# Designing a minibinder against a Bacillota protein

The target is an endonuclease/exonuclease/phosphatase domain-containing protein from Bacillota.

Target sequence: MSINMNDFGGKNEHLMSHRYFNNRDRKYRIDWKYWAKQVKKDETWDNLKEYILDKQPDLLVIEEMLISCYESIDFIGELEEMGYSYIEECLPERGNYSLTMMFLRDGNPKYIPSPGKYRENRSVVCKEDDLLICGSHFPCESDEIFLNHMENFVVDNLNDDFLLVGDLNANDQTRENKKMINRLLDKGAVDLWMMFGNDENTPTEAQYQGRLDYAIASPSLAKKVKNIEIDPFLMNAGVTDHAAIIVDINE

Starting binder: SEELKEELEDAKEFKAFILELMEKLNEQVKKQGAERKHVKVVKRILDPEYKEMLEDVEEEIKELEEKL

The two are predicted to dock like this:
Amino acid sequence: MSINMNDFGGKNEHLMSHRYFNNRDRKYRIDWKYWAKQVKKDETWDNLKEYILDKQPDLLVIEEMLISCYESIDFIGELEEMGYSYIEECLPERGNYSLTMMFLRDGNPKYIPSPGKYRENRSVVCKEDDLLICGSHFPCESDEIFLNHMENFVVDNLNDDFLLVGDLNANDQTRENKKMINRLLDKGAVDLWMMFGNDENTPTEAQYQGRLDYAIASPSLAKKVKNIEIDPFLMNAGVTDHAAIIVDINE
Amino acid sequence: SEELKEELEDAKEFKAFILELMEKLNEQVKKQGAERKHVKVVKRILDPEYKEMLEDVEEEIKELEEKL
């Protein structure tokens, strides 16, 4: 399961990081209090936890996982009590306030460095048995370096069981992210949502009304996929502005 | 100077909010255990951020009080 949590800001379009604002700006203080109140979270943490308990994923990717708030200590601890262990090697020492995090239930993942060791807060890669999984949050602005590293990484793994899942920010054919995904498909990668005959324009994000969240598989893995779901439940409830992506793999 | 009084009150309220965040962080560290890696990482990120926020708002309060 993959879900972008919008830095646990709920239904708000843009929660700005408290670090990027002048503390003396009255608007910043209002936005910070609002954001901190949302993170404290009848609307976000408890609802996400209940959703995870209902869905029982074996592997969980959270994009825009806010780590620079005191509540994240409790939330991560509660996930561990539920049997979901995070990959310690992906946790930053300093300077990253929002991460892609990967949690595994009852697994023994092998950590693999993110593609090109570039913008390492955006992607987490692990290997569980013979399955290589990359959870990723693509930059919304064009980042040619990020896209080149990611494209090469995916192409290098197309002959093995491989999954790229997450918020790829690829809702428009004019976006460089979408152009890179199309190149991956031309090279043999499989868009799992489209493989099942679904609508390419199915929204995964509330405001832009486009498909931003993807599951891209190698051909060998695609043959093992039983189902894919875009579940807007938390998005419709205002807990986040993204839908969850749920992929069911045999075996 | 009504504007200055309003600004001072807003700054004091924000200071109280920052102090509450610092207290909550300490409570969570104690509850979960300081030895756990995610606790160490979150504390390492937040301690300097909260300290910087507090120092800046305290300087602002001092400047506003001097103008009044």

All structures and effects described here are computed, and none has been confirmed by experiment.

Mutant 1. What does L21E+R36K, in the binder's first helix and connecting loop, do to the starting design? Prediction: affinity rises. L21 rests against target W32 and Y70, whereas E21 keeps the Y70 contact and forms a salt bridge with target K40. R36 only grazes target G77 and E80, but K36 pairs with E80. Either charge pair could outweigh a lost bridge from binder E59 to target R24. This becomes the working design.

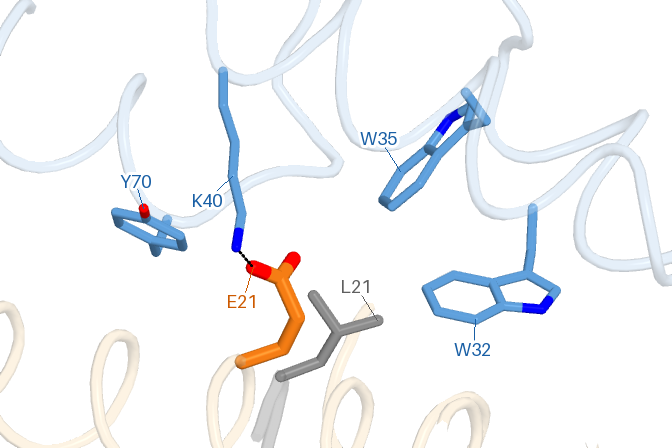
L21E beside target W32, W35, K40 and Y70, with the old side chain gray, the new one orange and target residues blue. Dashes in these pictures mark polar contacts in a single prediction; the text follows the consensus of the predictions, so the two can differ.

Mutant 2. How does K31Y+H38Y, one tyrosine in each helix, fare? Prediction: it is strongly disfavored, with no reliable bound arrangement. In the working design, K31 pairs with target D74, while H38 nestles against target I73, I76 and Y86 and hydrogen-bonds to the I73 backbone. Tyrosine lacks lysine's charge and may overfill the histidine site, but the two effects cannot be separated.

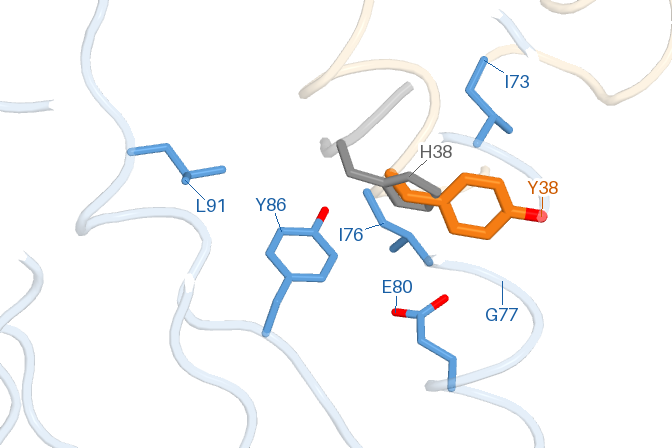
H38Y among target I73, I76, G77, E80, Y86 and L91.

Mutant 3. What follows from R44Y+E63M in the second helix? Prediction: binding weakens greatly. R44 hydrogen-bonds to the backbone of target P92 and E93; Y44 keeps only the E93 bond and leans on target L91. Neither residue at 63 makes a lasting contact. The binder shifts, pulling E21 and K24 off target Y70 and bringing E21 near the like-charged target E71.

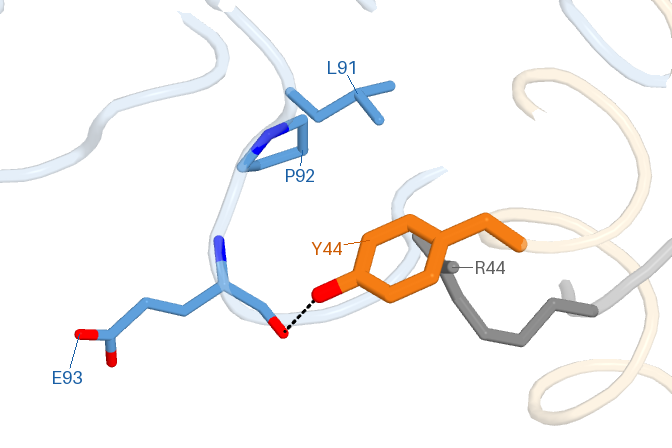
R44Y beside target L91, P92 and E93.

Mutant 4. What happens with L25M+L46I, a hydrophobic exchange in each helix? Prediction: the pair is deleterious. M25 adds target I73 to the Y70 contact of L25, and I46 adds target Y70 to the S68 and C69 contacts of L46. Binder K37 loses a hydrogen bond to the target E88 backbone, but contacts mostly increase and do not readily explain the decline.

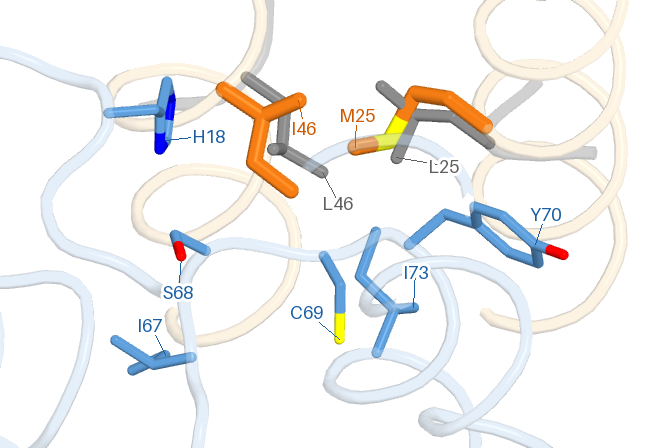
L25M+L46I near target H18, I67, S68, C69, Y70 and I73.

Mutant 5. How does Q32W, late in the first helix, change things? Prediction: it strengthens binding. Q32 touches target I73, D74 and G77 and hydrogen-bonds to D74. Tryptophan retains all of this and extends to target E78 and E81. Its broad ring probably covers more of the target helix while still supplying a hydrogen-bond donor. Q32W joins the working design.

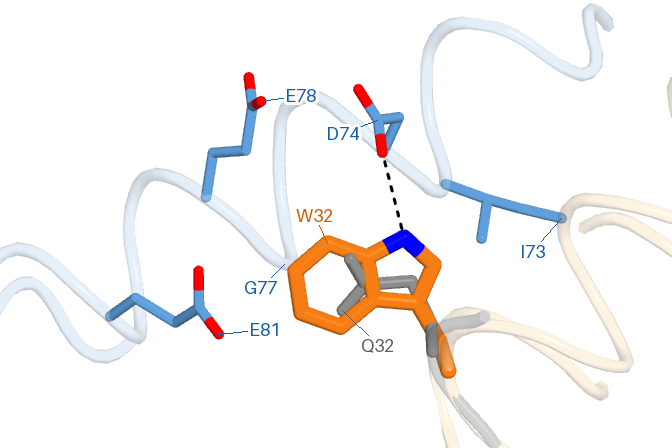
Q32W against target I73, D74, G77, E78 and E81.

Mutant 6. What is the effect of L46R in the second helix? Prediction: affinity falls sharply. Leucine lies against target S68 and C69. Arginine hydrogen-bonds to the S68 backbone but leaves C69, and binder E21 loses its bridge to target K40. A long, charged side chain seems a poor replacement for compact nonpolar packing here.

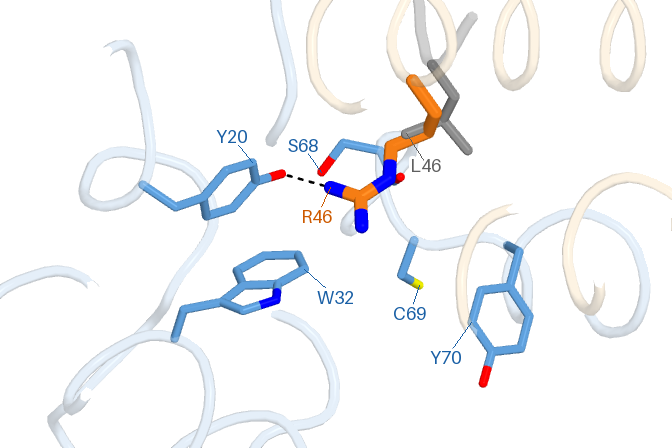
L46R near target Y20, W32, S68, C69 and Y70.

Mutant 7. What comes of E21D+W32H in the first helix? Prediction: the calculation disfavors it. D21 still touches target Y70 but, one carbon shorter than glutamate, no longer bridges to target K40. H32 preserves the hydrogen bond to target D74 while giving up E78 and E81. Lost reach at either position could be responsible.

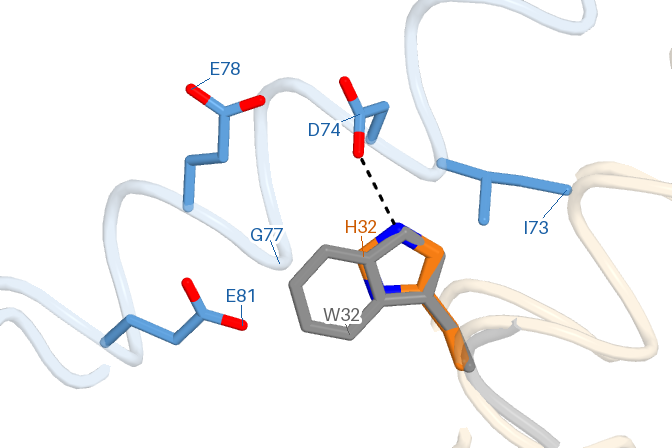
W32H beside target I73, D74, G77, E78 and E81.

Mutant 8. How does the second helix respond to R44P? Prediction: the substitution is highly deleterious, and no dependable complex emerges. Proline cannot reproduce arginine's hydrogen bonds to the backbone of target P92 and E93. It also lacks a backbone NH, so it may distort the binder's helix.

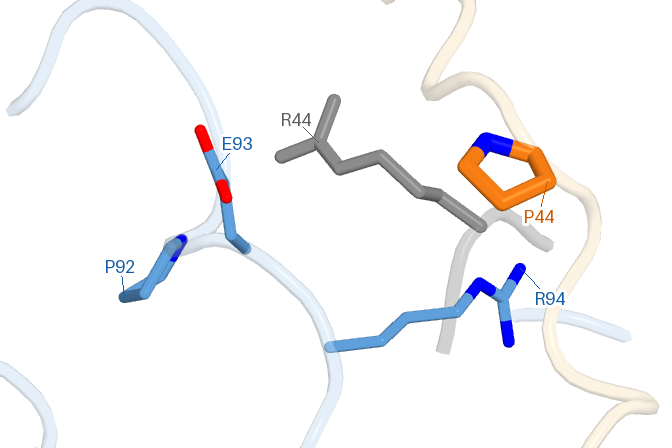
R44P beside target P92, E93 and R94.

Mutant 9. Does A11Q in the first helix matter? Prediction: it is essentially neutral. A11 only brushes target R29, and Q11 finds no steady partner. Elsewhere, binder E7 gains a bridge to target R26 while E21 loses its bridge to target K40, among other shifts that may offset one another. The working design keeps alanine.

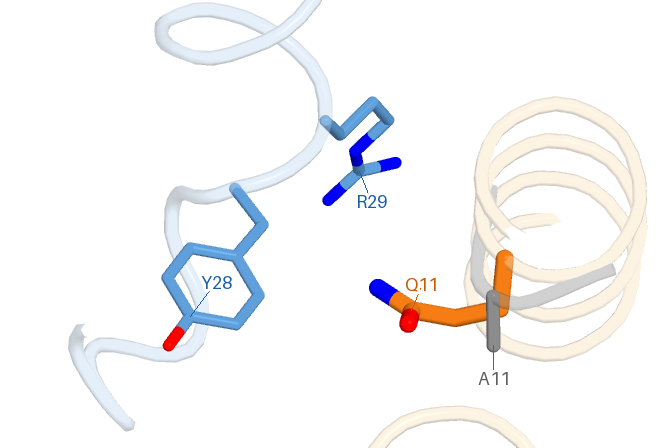
A11Q near target Y28 and R29.

Mutant 10. What does E13V+L46A, spanning both helices, do? Prediction: it greatly weakens binding, leaving the binder's placement uncertain. Valine cannot form the salt bridge that E13 makes with target K33, and alanine offers far less surface than L46 to target S68 and C69. Either loss, or both, could account for the result.

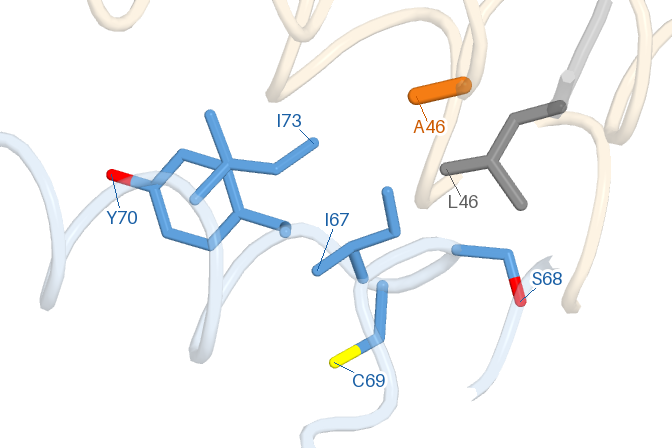
L46A near target I67, S68, C69, Y70 and I73.

Mutant 11. How does V39F+E59R in the second helix compare? Prediction: affinity drops steeply. F39 touches target I73 just as valine does, and position 59 has no stable partner before or after. However, neighboring binder H38 loses hydrogen bonds with target I73 and Y86, and binder E21 switches from target K40 to K41. The bulky ring may displace H38, although E59R could also contribute.

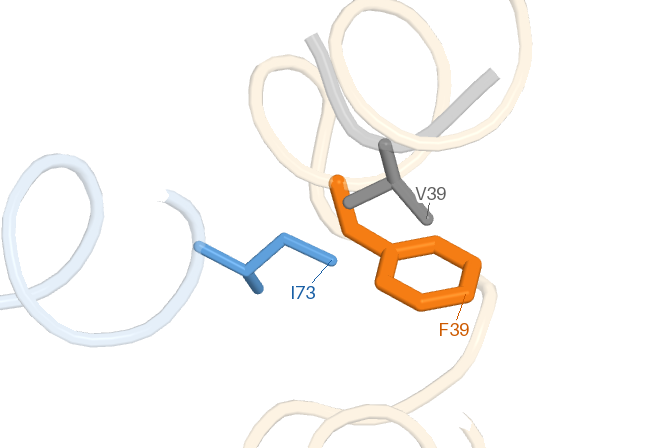
V39F against target I73.

Mutant 12. What happens when E52Q+E63S removes two charges from the second helix? Prediction: binding is about unchanged. Neither glutamate holds a steady contact, Q52 merely skims target R24, and S63 finds no partner. A bridge from binder D10 to target K33 disappears at little apparent cost. The working design stays as it is.

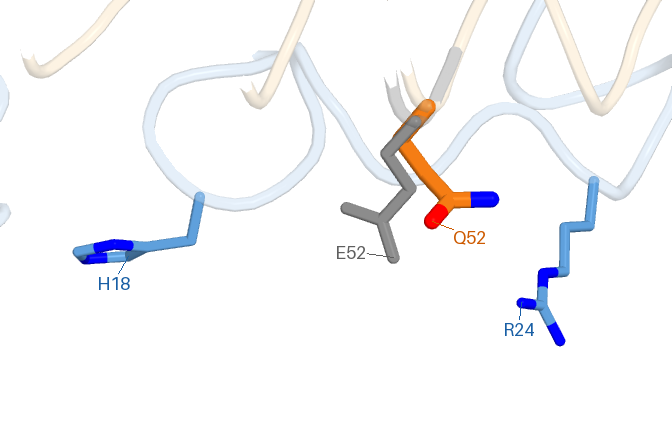
E52Q near target H18 and R24.

Mutant 13. What if E21L restores the original first-helix residue? Prediction: the reversal is strongly disfavored, and the binder has no trustworthy position. Leucine could still pack on target Y70 but cannot pair with target K40. This isolates the value of glutamate alongside binder K36 and W32, and suggests that it also helped mutant 1.

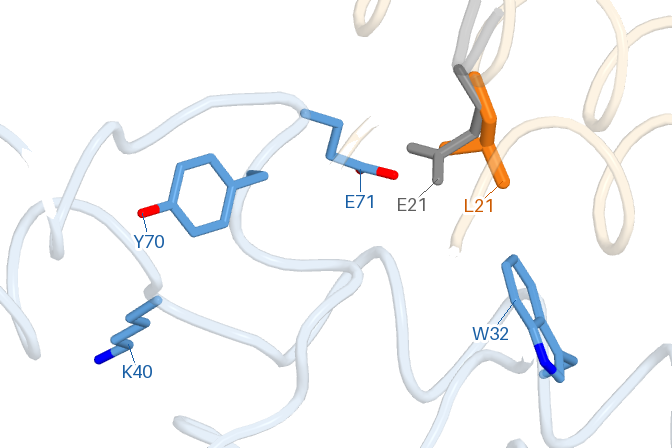
E21L near target W32, K40, Y70 and E71.

Mutant 14. What results from R44E+L46N in the second helix? Prediction: the pair is severely deleterious, with no credible docking. Glutamate cannot donate arginine's hydrogen bonds to the target P92 and E93 backbone, and may repel the E93 side chain. Asparagine puts a polar group where leucine meets target S68 and C69. Their separate contributions are unknown.

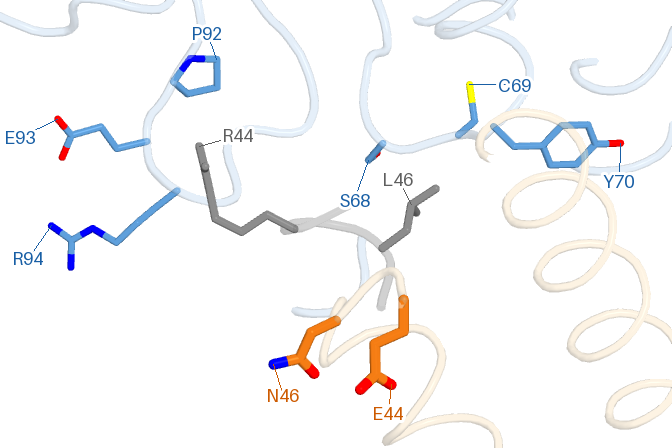
R44E+L46N laid onto the working design's pose, near target S68, C69, Y70, P92, E93 and R94.

Mutant 15. How does W32H+L46K, with one substitution per helix, perform? Prediction: binding weakens. H32 again bonds to target D74 but falls short of E78 and E81. K46, like R46, trades contact with target C69 for a hydrogen bond to the S68 backbone. New links from binder D10 to target R29 and binder K24 to target Y70 apparently do not compensate.

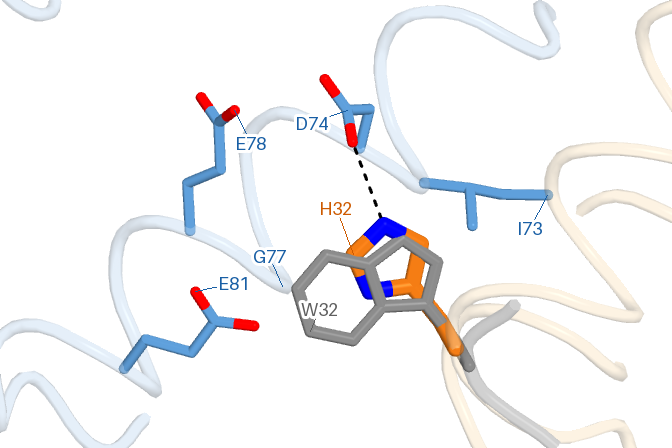
W32H alongside target I73, D74, G77, E78 and E81.

Mutant 16. What does W32M do in the first helix? Prediction: affinity falls. Methionine touches only target I73 and G77, giving up E78, E81 and the D74 hydrogen bond. Binder K37 and R44 also lose bonds to the target backbone. Hydrophobicity alone seems insufficient to replace tryptophan's breadth and ring NH.

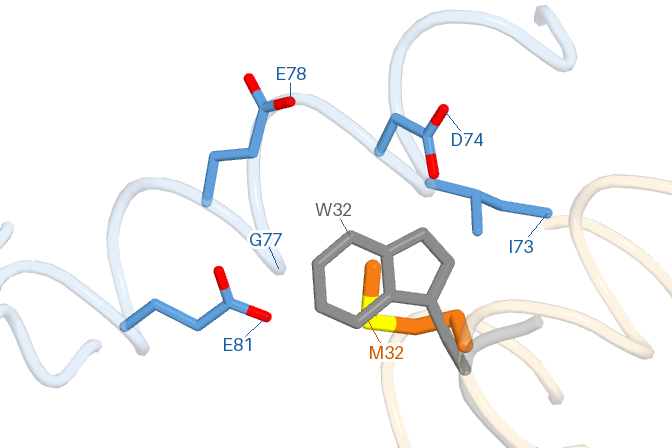
W32M beside target I73, D74, G77, E78 and E81.

Mutant 17. What is the effect of A11G in the first helix? Prediction: it is strongly disfavored. Only a marginal contact with target R29 disappears locally, which hardly explains the drop. Farther away, binder Q28 loses its bond to the target D74 backbone, and binder K24 approaches the like-charged target K40. Glycine may destabilize the helix, consistent with tolerance of helix-friendly glutamine here.

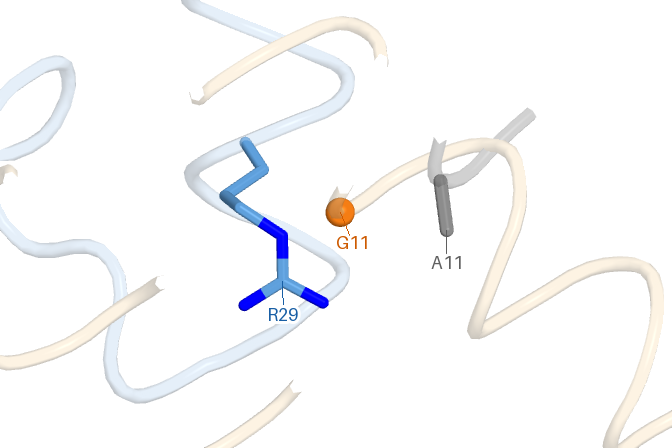
A11G near target R29.

Mutant 18. Does E7L, early in the first helix, make a difference? Prediction: the effect is neutral. E7 scarcely meets target R29, while L7 rests against target R26. This peripheral contact seems to add little, and the substitution is not carried forward.

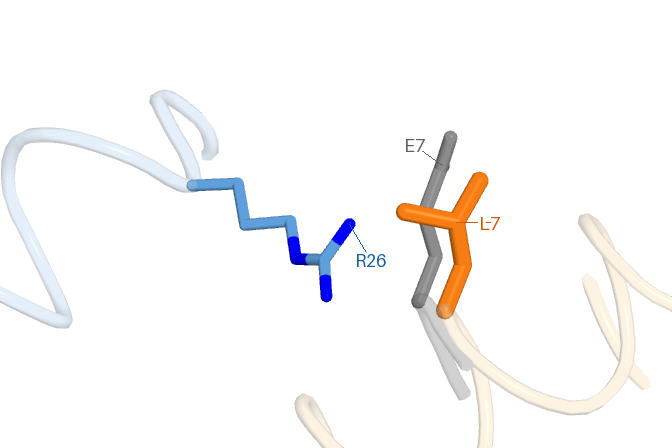
E7L beside target R26.

The best design is mutant 5, carrying L21E+Q32W+R36K, and it is predicted to bind far more strongly than the starting binder.

Final binder: SEELKEELEDAKEFKAFILEEMEKLNEQVKKWGAEKKHVKVVKRILDPEYKEMLEDVEEEIKELEEKL

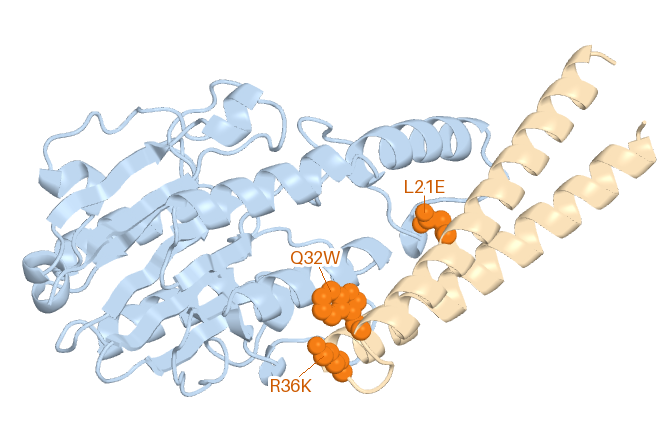
The final complex, with the target pale blue, the binder pale orange and side chains that differ from the start as orange spheres.

On the binder's first helix, the predictions favor glutamate at 21, long enough to reach target K40, and tryptophan at 32, covering the target helix from I73 to E81 while bonding to D74. On the second, they favor arginine at 44 for the target P92 and E93 backbone and leucine at 46 for target S68 and C69.

Evidence from paired substitutions more tentatively supports keeping binder E13 for target K33, K31 for target D74, and H38 and a small V39 against target I73. Binder K36 is never tested alone. Binder F14 and F17 pack on target W32 in the final model, but are never varied.

Binder positions 7, 52 and 63 tolerate the changes seen in neutral mutants. The predictions argue against glycine at 11, leucine at 21, proline at 44 and arginine at 46, and against shrinking the side chain at 32.